# Mutating a nanobody against a Kaiserbacteria DUF1902 protein

An aspartate on one of the target's helices stood out at this site: in the starting model, the nanobody's CDR3 hydrogen-bonded to it through both backbone and side chain, while a CDR1 phenylalanine rested against it. The target was a DUF1902 domain-containing protein from Candidatus Kaiserbacteria.

Target sequence: MNTFEKGTVKILLYKDTESGVWYGSALEFNLTVDGDDREVVFLELSRAIKDYIVSAREIGSAALLNQEADPDLLALWYAHSENRALATPSPYTPYLAGTESIAHG

Starting nanobody: QVQLVESGGGLVQPGGRLRLSCAASGFTTGPFSFQWYRQSPGTERELVAAIFWYGRNTDYGDSVKGRFTISRDNAKTTVYLEMNSLKPEDTATYYCSAISDSKKYWGRGTQVTVSS

Here is the predicted structure of the unmutated complex.
């Protein structure tokens, strides 16, 4: 369970297979950014995560850091992390499944 | 310079309705999130509502949940607070705040008074 000072959030960098649009999501935040350039999307997600954590601290709600993730994205995250096929088709192609720390740097 | 300007406050009878606006300008990278806070004399400032510029996240204080709605205008960098079923306990100065580039900004506040 994440606190304002400690924890992790799952991040997923993925592409809509048909449109070619890139997405970056922080799963327990339900935070998603998009764009045409994978590297730009990744940098924007990193910045958005920092601003999200600051916002959650100012609001005083740890619940914002511990949301239920979108189950389809979570399944994609685990499948990619574990190098396994999904049980059901996904319109997205995963590129990176990782975590980001909530702790101060 | 970043500016947050609240408007829409005033005097209203119990059970009444008000809509507050927060017009934001001057962000170089754009805002990330907005909050409404309120404070009555002799009390601590309390969160009323929050909205994120990206995603679907909103949050509300327990005392206003179900009566107040926060929303935004994507094109205008403006945030609204729709206040319904107003009670005398809602009387306060209402402040808009925003987070951008990990910095917090405050408006000057607008007064809401709920009285017979």
């Amino acid at each position: 369970m994440n606190t304002f000072e400690k924890g992790t959030v799952k991040i997923l960098l993925y592409k809509d297979t048909e449109s070619g649009v890139w997405y970056g999501s922080a799963l327990e935040f339900n935070l998603t950014v998009d764009g045409d350039d994978r590297e730009v999307v990744f940098l924007e997600l990193s910045r958005a995560i920092k601003d999200y954590i600051v916002s959650a601290r100012e609001i005083g709600s740890a619940a914002l850091l511990n949301q239920e993730a979108d189950p389809d994205l979570l399944a994609l995250w685990y499948a990619h992390s574990e190098n396994r096929a999904l049980a059901t088709p996904s319109p997205y192609t995963p590129y990176l499944a990782g975590t980001e720390s909530i702790a101060h740097g | 310079q970043v500016q947050l300007v609240e408007s829409g406050g005033g005097l209203v009878q119990p059970g009444g309705r008000l809509r507050l606006s927060c017009a934001a300008s001057g962000f170089t990278t754009g805002p990330f999130s907005f909050q409404w806070y309120r404070q009555s004399p002799g009390t601590e400032r309390e969160l009323v509502a929050a909205i994120f510029w990206y995603g679907r996240n909103t949050d509300y204080g327990d005392s206003v949940k179900g009566r107040f709605t926060i929303s935004r205008d994507n094109a205008k960098t403006t945030v609204y607070l729709e206040m319904n079923s107003l009670k005398p306990e809602d009387t306060a100065t209402y402040y808009c705040s925003a987070i951008s580039d990990s910095k917090k900004y405050w408006g000057r506040g607008t007064q809401v008074t709920v009285s017979s």

All structures and binding outcomes here were computed, not measured. Numbering runs sequentially along each chain, without an antibody scheme. Every mutation was made in the nanobody and compared with the current lead, the best design up to that point.

## Step 1: Asn57→Glu

From what the model said, Asn57→Glu likely diminished binding. This CDR2 asparagine had only grazed target Tyr52 and Gln67, and the mutant had no reliable docking arrangement. Such light contacts did not explain the loss.

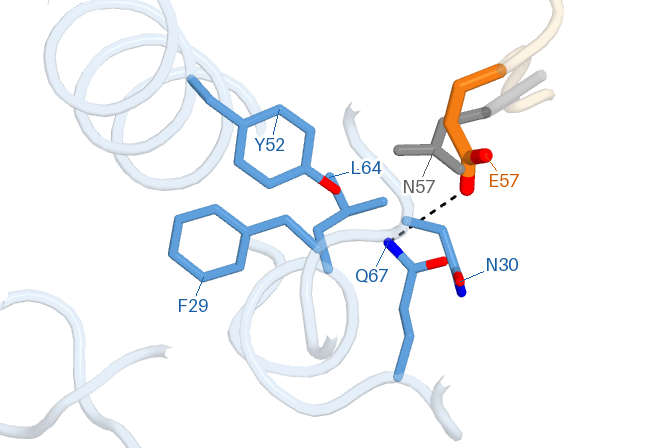
Asn57→Glu near target Tyr52 and Gln67, with the old side chain gray, the new one orange and target residues blue. Each close-up shows one of several predicted models, with close polar atoms joined by dashes; the text counts only contacts that most of the models share.

## Step 2: Trp53→Ala + Ile99→Tyr

The short version for Trp53→Ala + Ile99→Tyr: predicted binding was worse. Trp53 in CDR2 had no consistent target contact, while Ile99 in CDR3 lay against target Val54. The model could not place the double mutant convincingly, and either change might have been responsible.

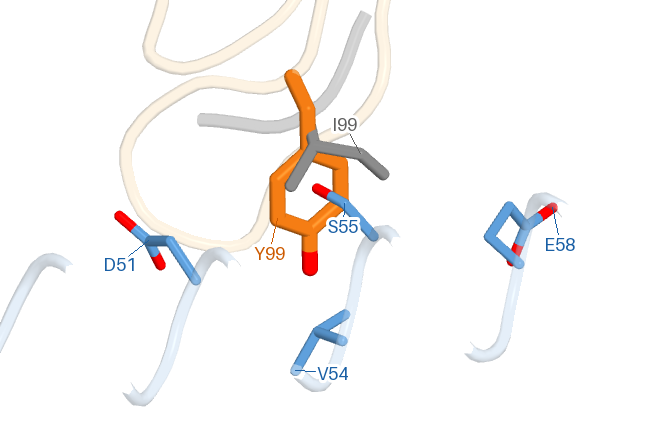
Ile99→Tyr beside target Asp51, Val54 and Ser55.

## Step 3: Ile99→Leu

According to the prediction, the Ile99→Leu variant bound worse than the current lead. No dependable complex emerged. Leucine keeps isoleucine's size and hydrophobicity but moves the branch point, so shape probably mattered next to target Val54.

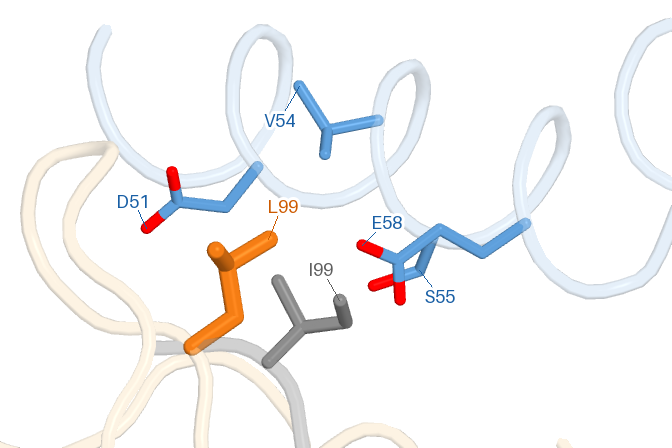
Ile99→Leu beside target Val54 and Ser55.

## Step 4: Asp59→Glu

The computed effect of Asp59→Glu was favorable for binding. The CDR2 aspartate had just brushed target Ile59 and Ser61, whereas glutamate packed against target Leu64, plausibly thanks to its extra methylene. Binder Tyr54 also picked up target Val33. This became the current lead.

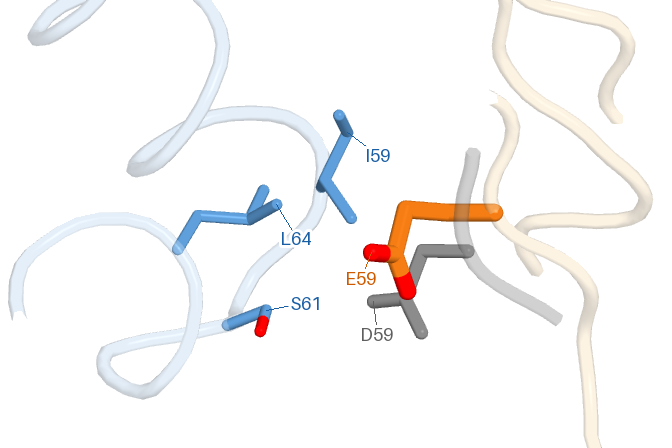
Asp59→Glu near target Ile59, Ser61 and Leu64.

## Step 5: Ile99→Asp + Ser102→Met

Following Ile99→Asp + Ser102→Met, the nanobody was expected to bind far less tightly. Its placement became uncertain. The pair put a charge where isoleucine had met target Val54 and removed the CDR3 hydroxyl that bonded to target Asp51. Either could have been costly.

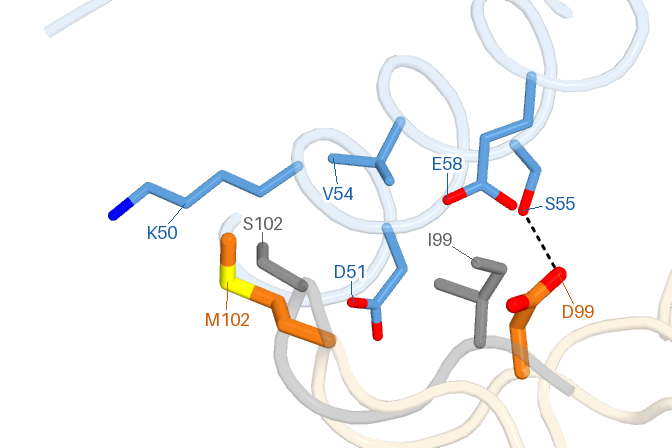
Ile99→Asp + Ser102→Met near target Lys50, Asp51 and Val54.

## Step 6: Ser33→Ile

Predicted binding after Ser33→Ile was sharply reduced. The CDR1 serine had hydrogen-bonded to target Ser55, which an isoleucine side chain cannot do, and no trustworthy pose remained. In this arrangement, the small polar group seemed important.

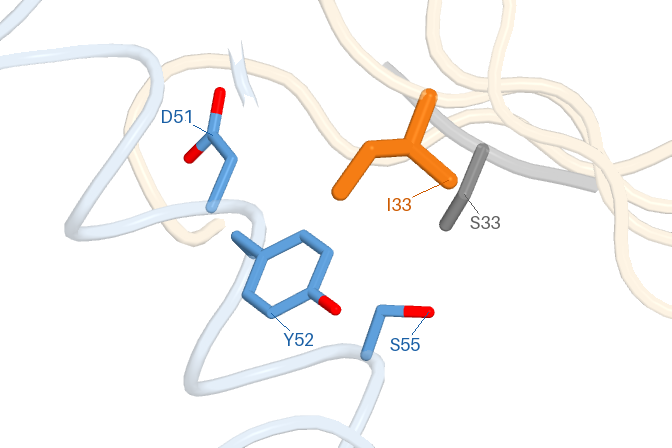
Ser33→Ile beside target Asp51, Tyr52 and Ser55.

## Step 7: Phe32→Leu + Ser102→His

Going by the model, Phe32→Leu + Ser102→His likely weakened binding. In CDR1, leucine kept phenylalanine's contacts with target Ala48, Asp51 and Tyr52 but missed Leu31. Histidine leaned on target Lys50 and kept the backbone hydrogen bond to Asp51, losing the side-chain one. New hydrogen bonds from binder Asn57 apparently did not compensate.

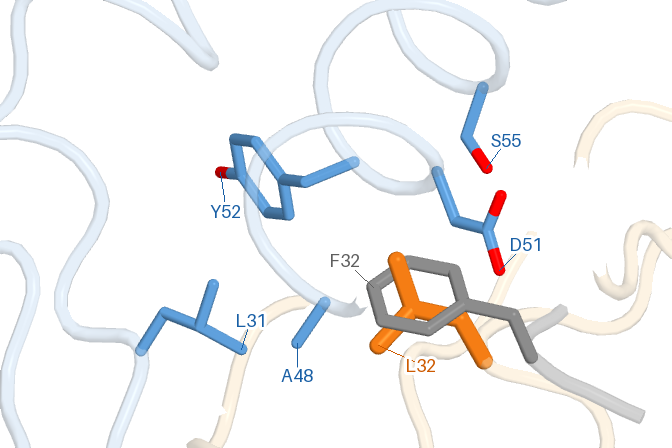
Phe32→Leu among target Leu31, Ala48, Asp51 and Tyr52.

## Step 8: Lys104→Tyr

In short, Lys104→Tyr meant worse predicted binding. The CDR3 lysine had lain along target Glu58 and formed a salt bridge with it. Neutral tyrosine could not supply that charge pairing, which may be why the docking became unreliable.

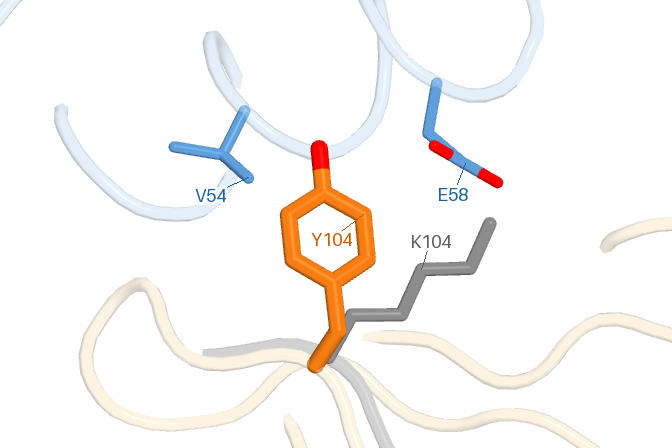
Lys104→Tyr near target Val54 and Glu58.

## Step 9: Gly55→Ser

The prediction had the Gly55→Ser variant binding far better than the current lead. Neither residue at this CDR2 position touched the target consistently, so the effect was presumably indirect, perhaps through a less flexible loop.

Framework Tyr37 gained a hydrogen bond to the side chain of target Glu58, binder Glu59 reached target Ile59, and binder Asp101 no longer crowded the like-charged target Asp51. Binder Phe52 and Tyr54 lost target Leu64 and Val33, respectively. Ser55 joined Glu59 in the current lead.

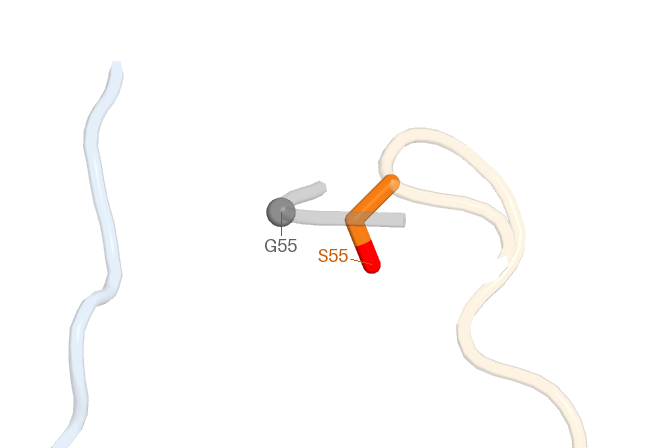
Gly55→Ser, with no target residue close enough to draw.

## Step 10: Phe32→Trp + Ile99→Pro

The modelled effect of Phe32→Trp + Ile99→Pro was strongly unfavorable. No credible complex formed. Tryptophan may have been too bulky for phenylalanine's niche among target Leu31, Ala48, Asp51, Tyr52 and Ser55, or proline may have distorted CDR3 beside target Val54.

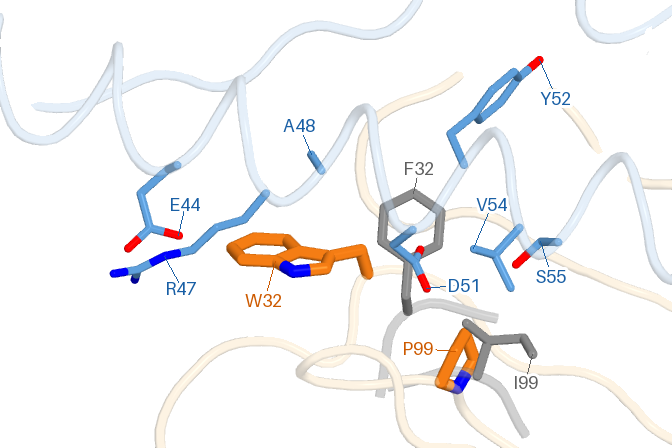
Phe32→Trp + Ile99→Pro near target Ala48, Asp51, Tyr52 and Val54.

## Step 11: Glu59→Asp + Ser102→Gly

With Glu59→Asp + Ser102→Gly, the nanobody was predicted to hold the target much less tightly. The shorter aspartate kept target Ile59 but lost Leu64, and glycine retained only the backbone bond to target Asp51. Both losses fitted earlier steps, though their shares could not be separated.

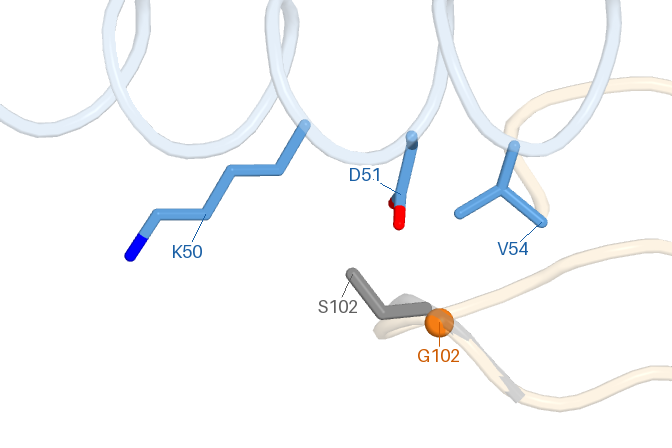
Ser102→Gly near target Lys50, Asp51 and Val54.

## Step 12: Thr29→Phe + Lys104→Arg

Computed binding after Thr29→Phe + Lys104→Arg fell steeply. The new CDR1 phenylalanine packed against target Arg47, which threonine had hardly reached. Arginine preserved the salt bridge to target Glu58 but not lysine's packing. The nanobody also shifted, taking its Phe32 off target Tyr52 and Ser55, which possibly outweighed the added contacts.

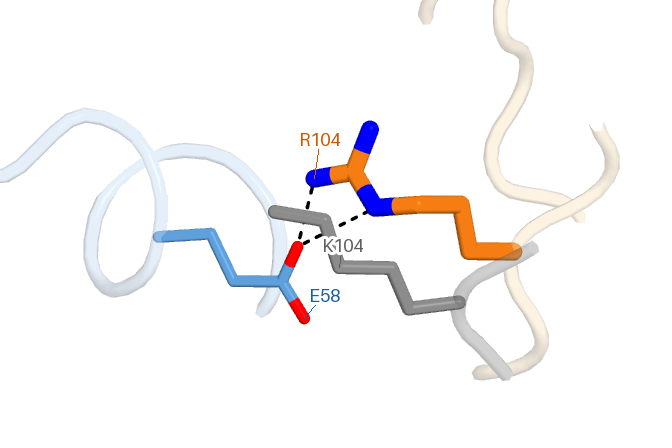
Lys104→Arg beside target Glu58.

## Step 13: Ile99→Tyr

By the model's account, Ile99→Tyr likely diminished binding a great deal. Without the accompanying Trp53 mutation of step 2, tyrosine still left the pose unresolved. Together with the leucine result, this suggested that the spot by target Val54 suited isoleucine's particular shape.

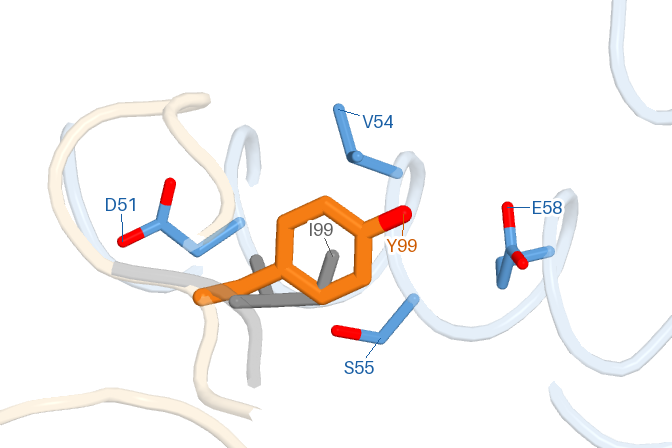
Ile99→Tyr near target Val54, Ser55 and Glu58.

## Step 14: Ser33→Ile

The short version for Ser33→Ile, now on the lead carrying Ser55: much worse predicted binding. Again the hydroxyl that bonded to target Ser55 was gone, and again the model found no convincing fit.

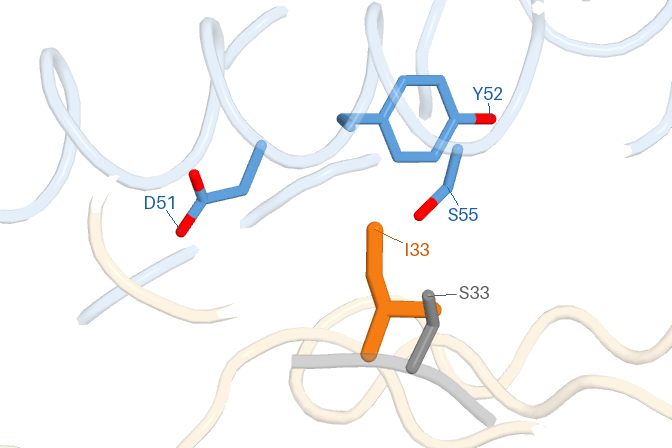
Ser33→Ile near target Asp51, Tyr52 and Ser55.

## Step 15: Pro31→Leu

According to the prediction, the Pro31→Leu variant bound far worse than the current lead. Proline had made no lasting target contact, while leucine touched target Val33, Glu44, Arg47 and Ala48. However, binder Phe32 lost target Ser55, and binder Tyr37 lost its side-chain bond to target Glu58. Proline may have been holding CDR1 in a useful shape.

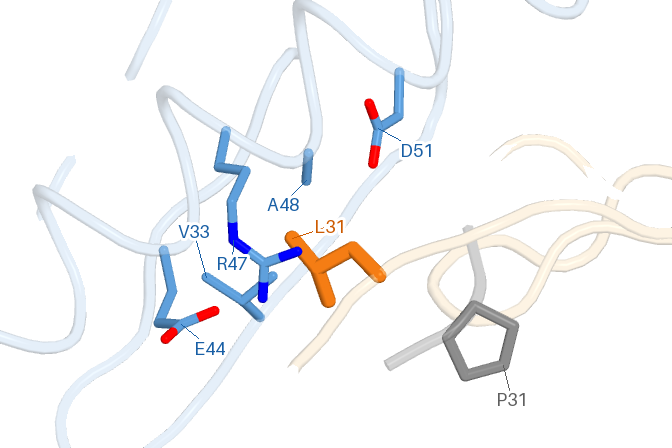
Pro31→Leu near target Val33, Glu44, Arg47 and Ala48, with the old binder laid onto the new pose.

## Step 16: Phe32→Met

The computed effect of Phe32→Met was unfavorable. Methionine kept most of the ring's neighbors but missed target Ser55, and the binder's Tyr37 hydrogen bonds and Lys104 packing at target Glu58 disappeared. A flexible chain probably seated the nanobody less well than a rigid ring.

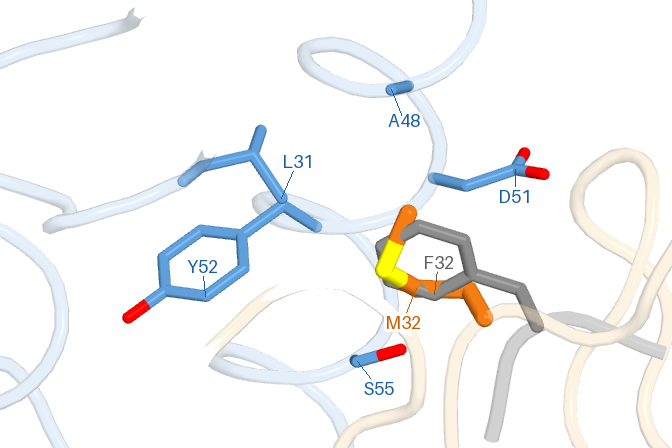
Phe32→Met among target Leu31, Ala48, Asp51, Tyr52 and Ser55.

## Step 17: Ser33→Ile + Ser100→Arg

Following Ser33→Ile + Ser100→Arg, the nanobody was expected to bind more tightly. Isoleucine traded the hydrogen bond to target Ser55 for packing against target Asp51 and Ser55. In CDR3, Ser100 had only skimmed target Asp51, but arginine formed a salt bridge with target Glu44, despite the nearby positive Arg47.

The pose shifted: binder Thr29 hydrogen-bonded to target Glu44, and binder Phe32 moved from target Tyr52 and Ser55 toward Glu44 and Arg47. Since Ile33 alone had hurt this same lead, Arg100 made the difference, probably by anchoring a pose that accommodated isoleucine. Arg100 was never tried alone. Both mutations were kept.

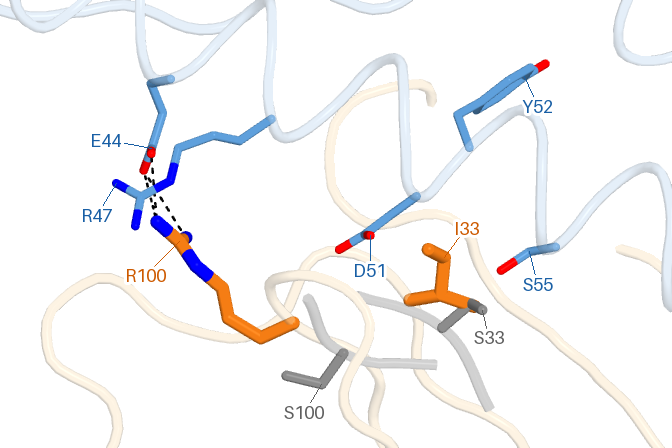
Ser33→Ile + Ser100→Arg near target Glu44, Arg47, Asp51 and Ser55.

## The best design

The overall best combined Ser33→Ile + Gly55→Ser + Asp59→Glu + Ser100→Arg. It had a confidently modelled interface and far better predicted binding than the start.

Final nanobody: QVQLVESGGGLVQPGGRLRLSCAASGFTTGPFIFQWYRQSPGTERELVAAIFWYSRNTEYGDSVKGRFTISRDNAKTTVYLEMNSLKPEDTATYYCSAIRDSKKYWGRGTQVTVSS

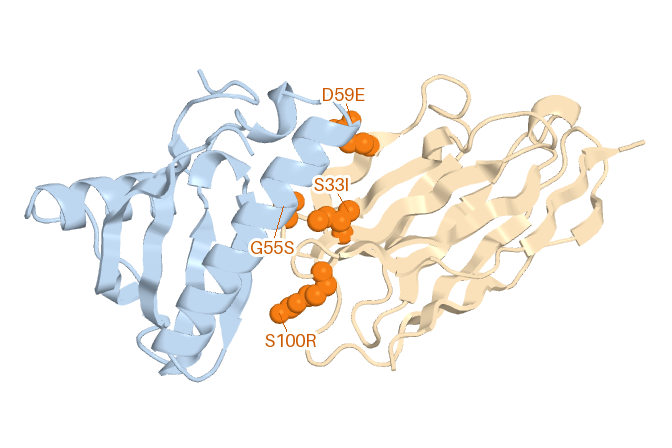
The final complex, with the target pale blue, the binder pale orange and side chains that differ from the start as orange spheres.

## What this target wants

Along the target helix, the predictions favored a small hydroxyl at binder position 102 for target Asp51, phenylalanine at 32 over target Ala48 and Asp51, and isoleucine at 99. Arginine at 100, reaching target Glu44, was favored together with isoleucine at 33.

On the CDR2 side, they favored serine at 55 and the longer acid, glutamate, at 59. In the final model, binder Leu47, Phe52 and Glu59 covered the hydrophobic patch of target Ile59 and Leu64. Binder Tyr54 lay along the target strand from Leu31 to Val33, and neutral Asn57 hydrogen-bonded to target Tyr52 and Gln67.

The predictions argued against replacing binder Phe32 or Ile99, even conservatively, and against leucine at 31, glutamate at 57, or isoleucine at 33 without Arg100. Lysine at 104 was preferred while it paired with target Glu58, a contact absent from the final pose. Extra contacts were not worth having when they came at the expense of established ones.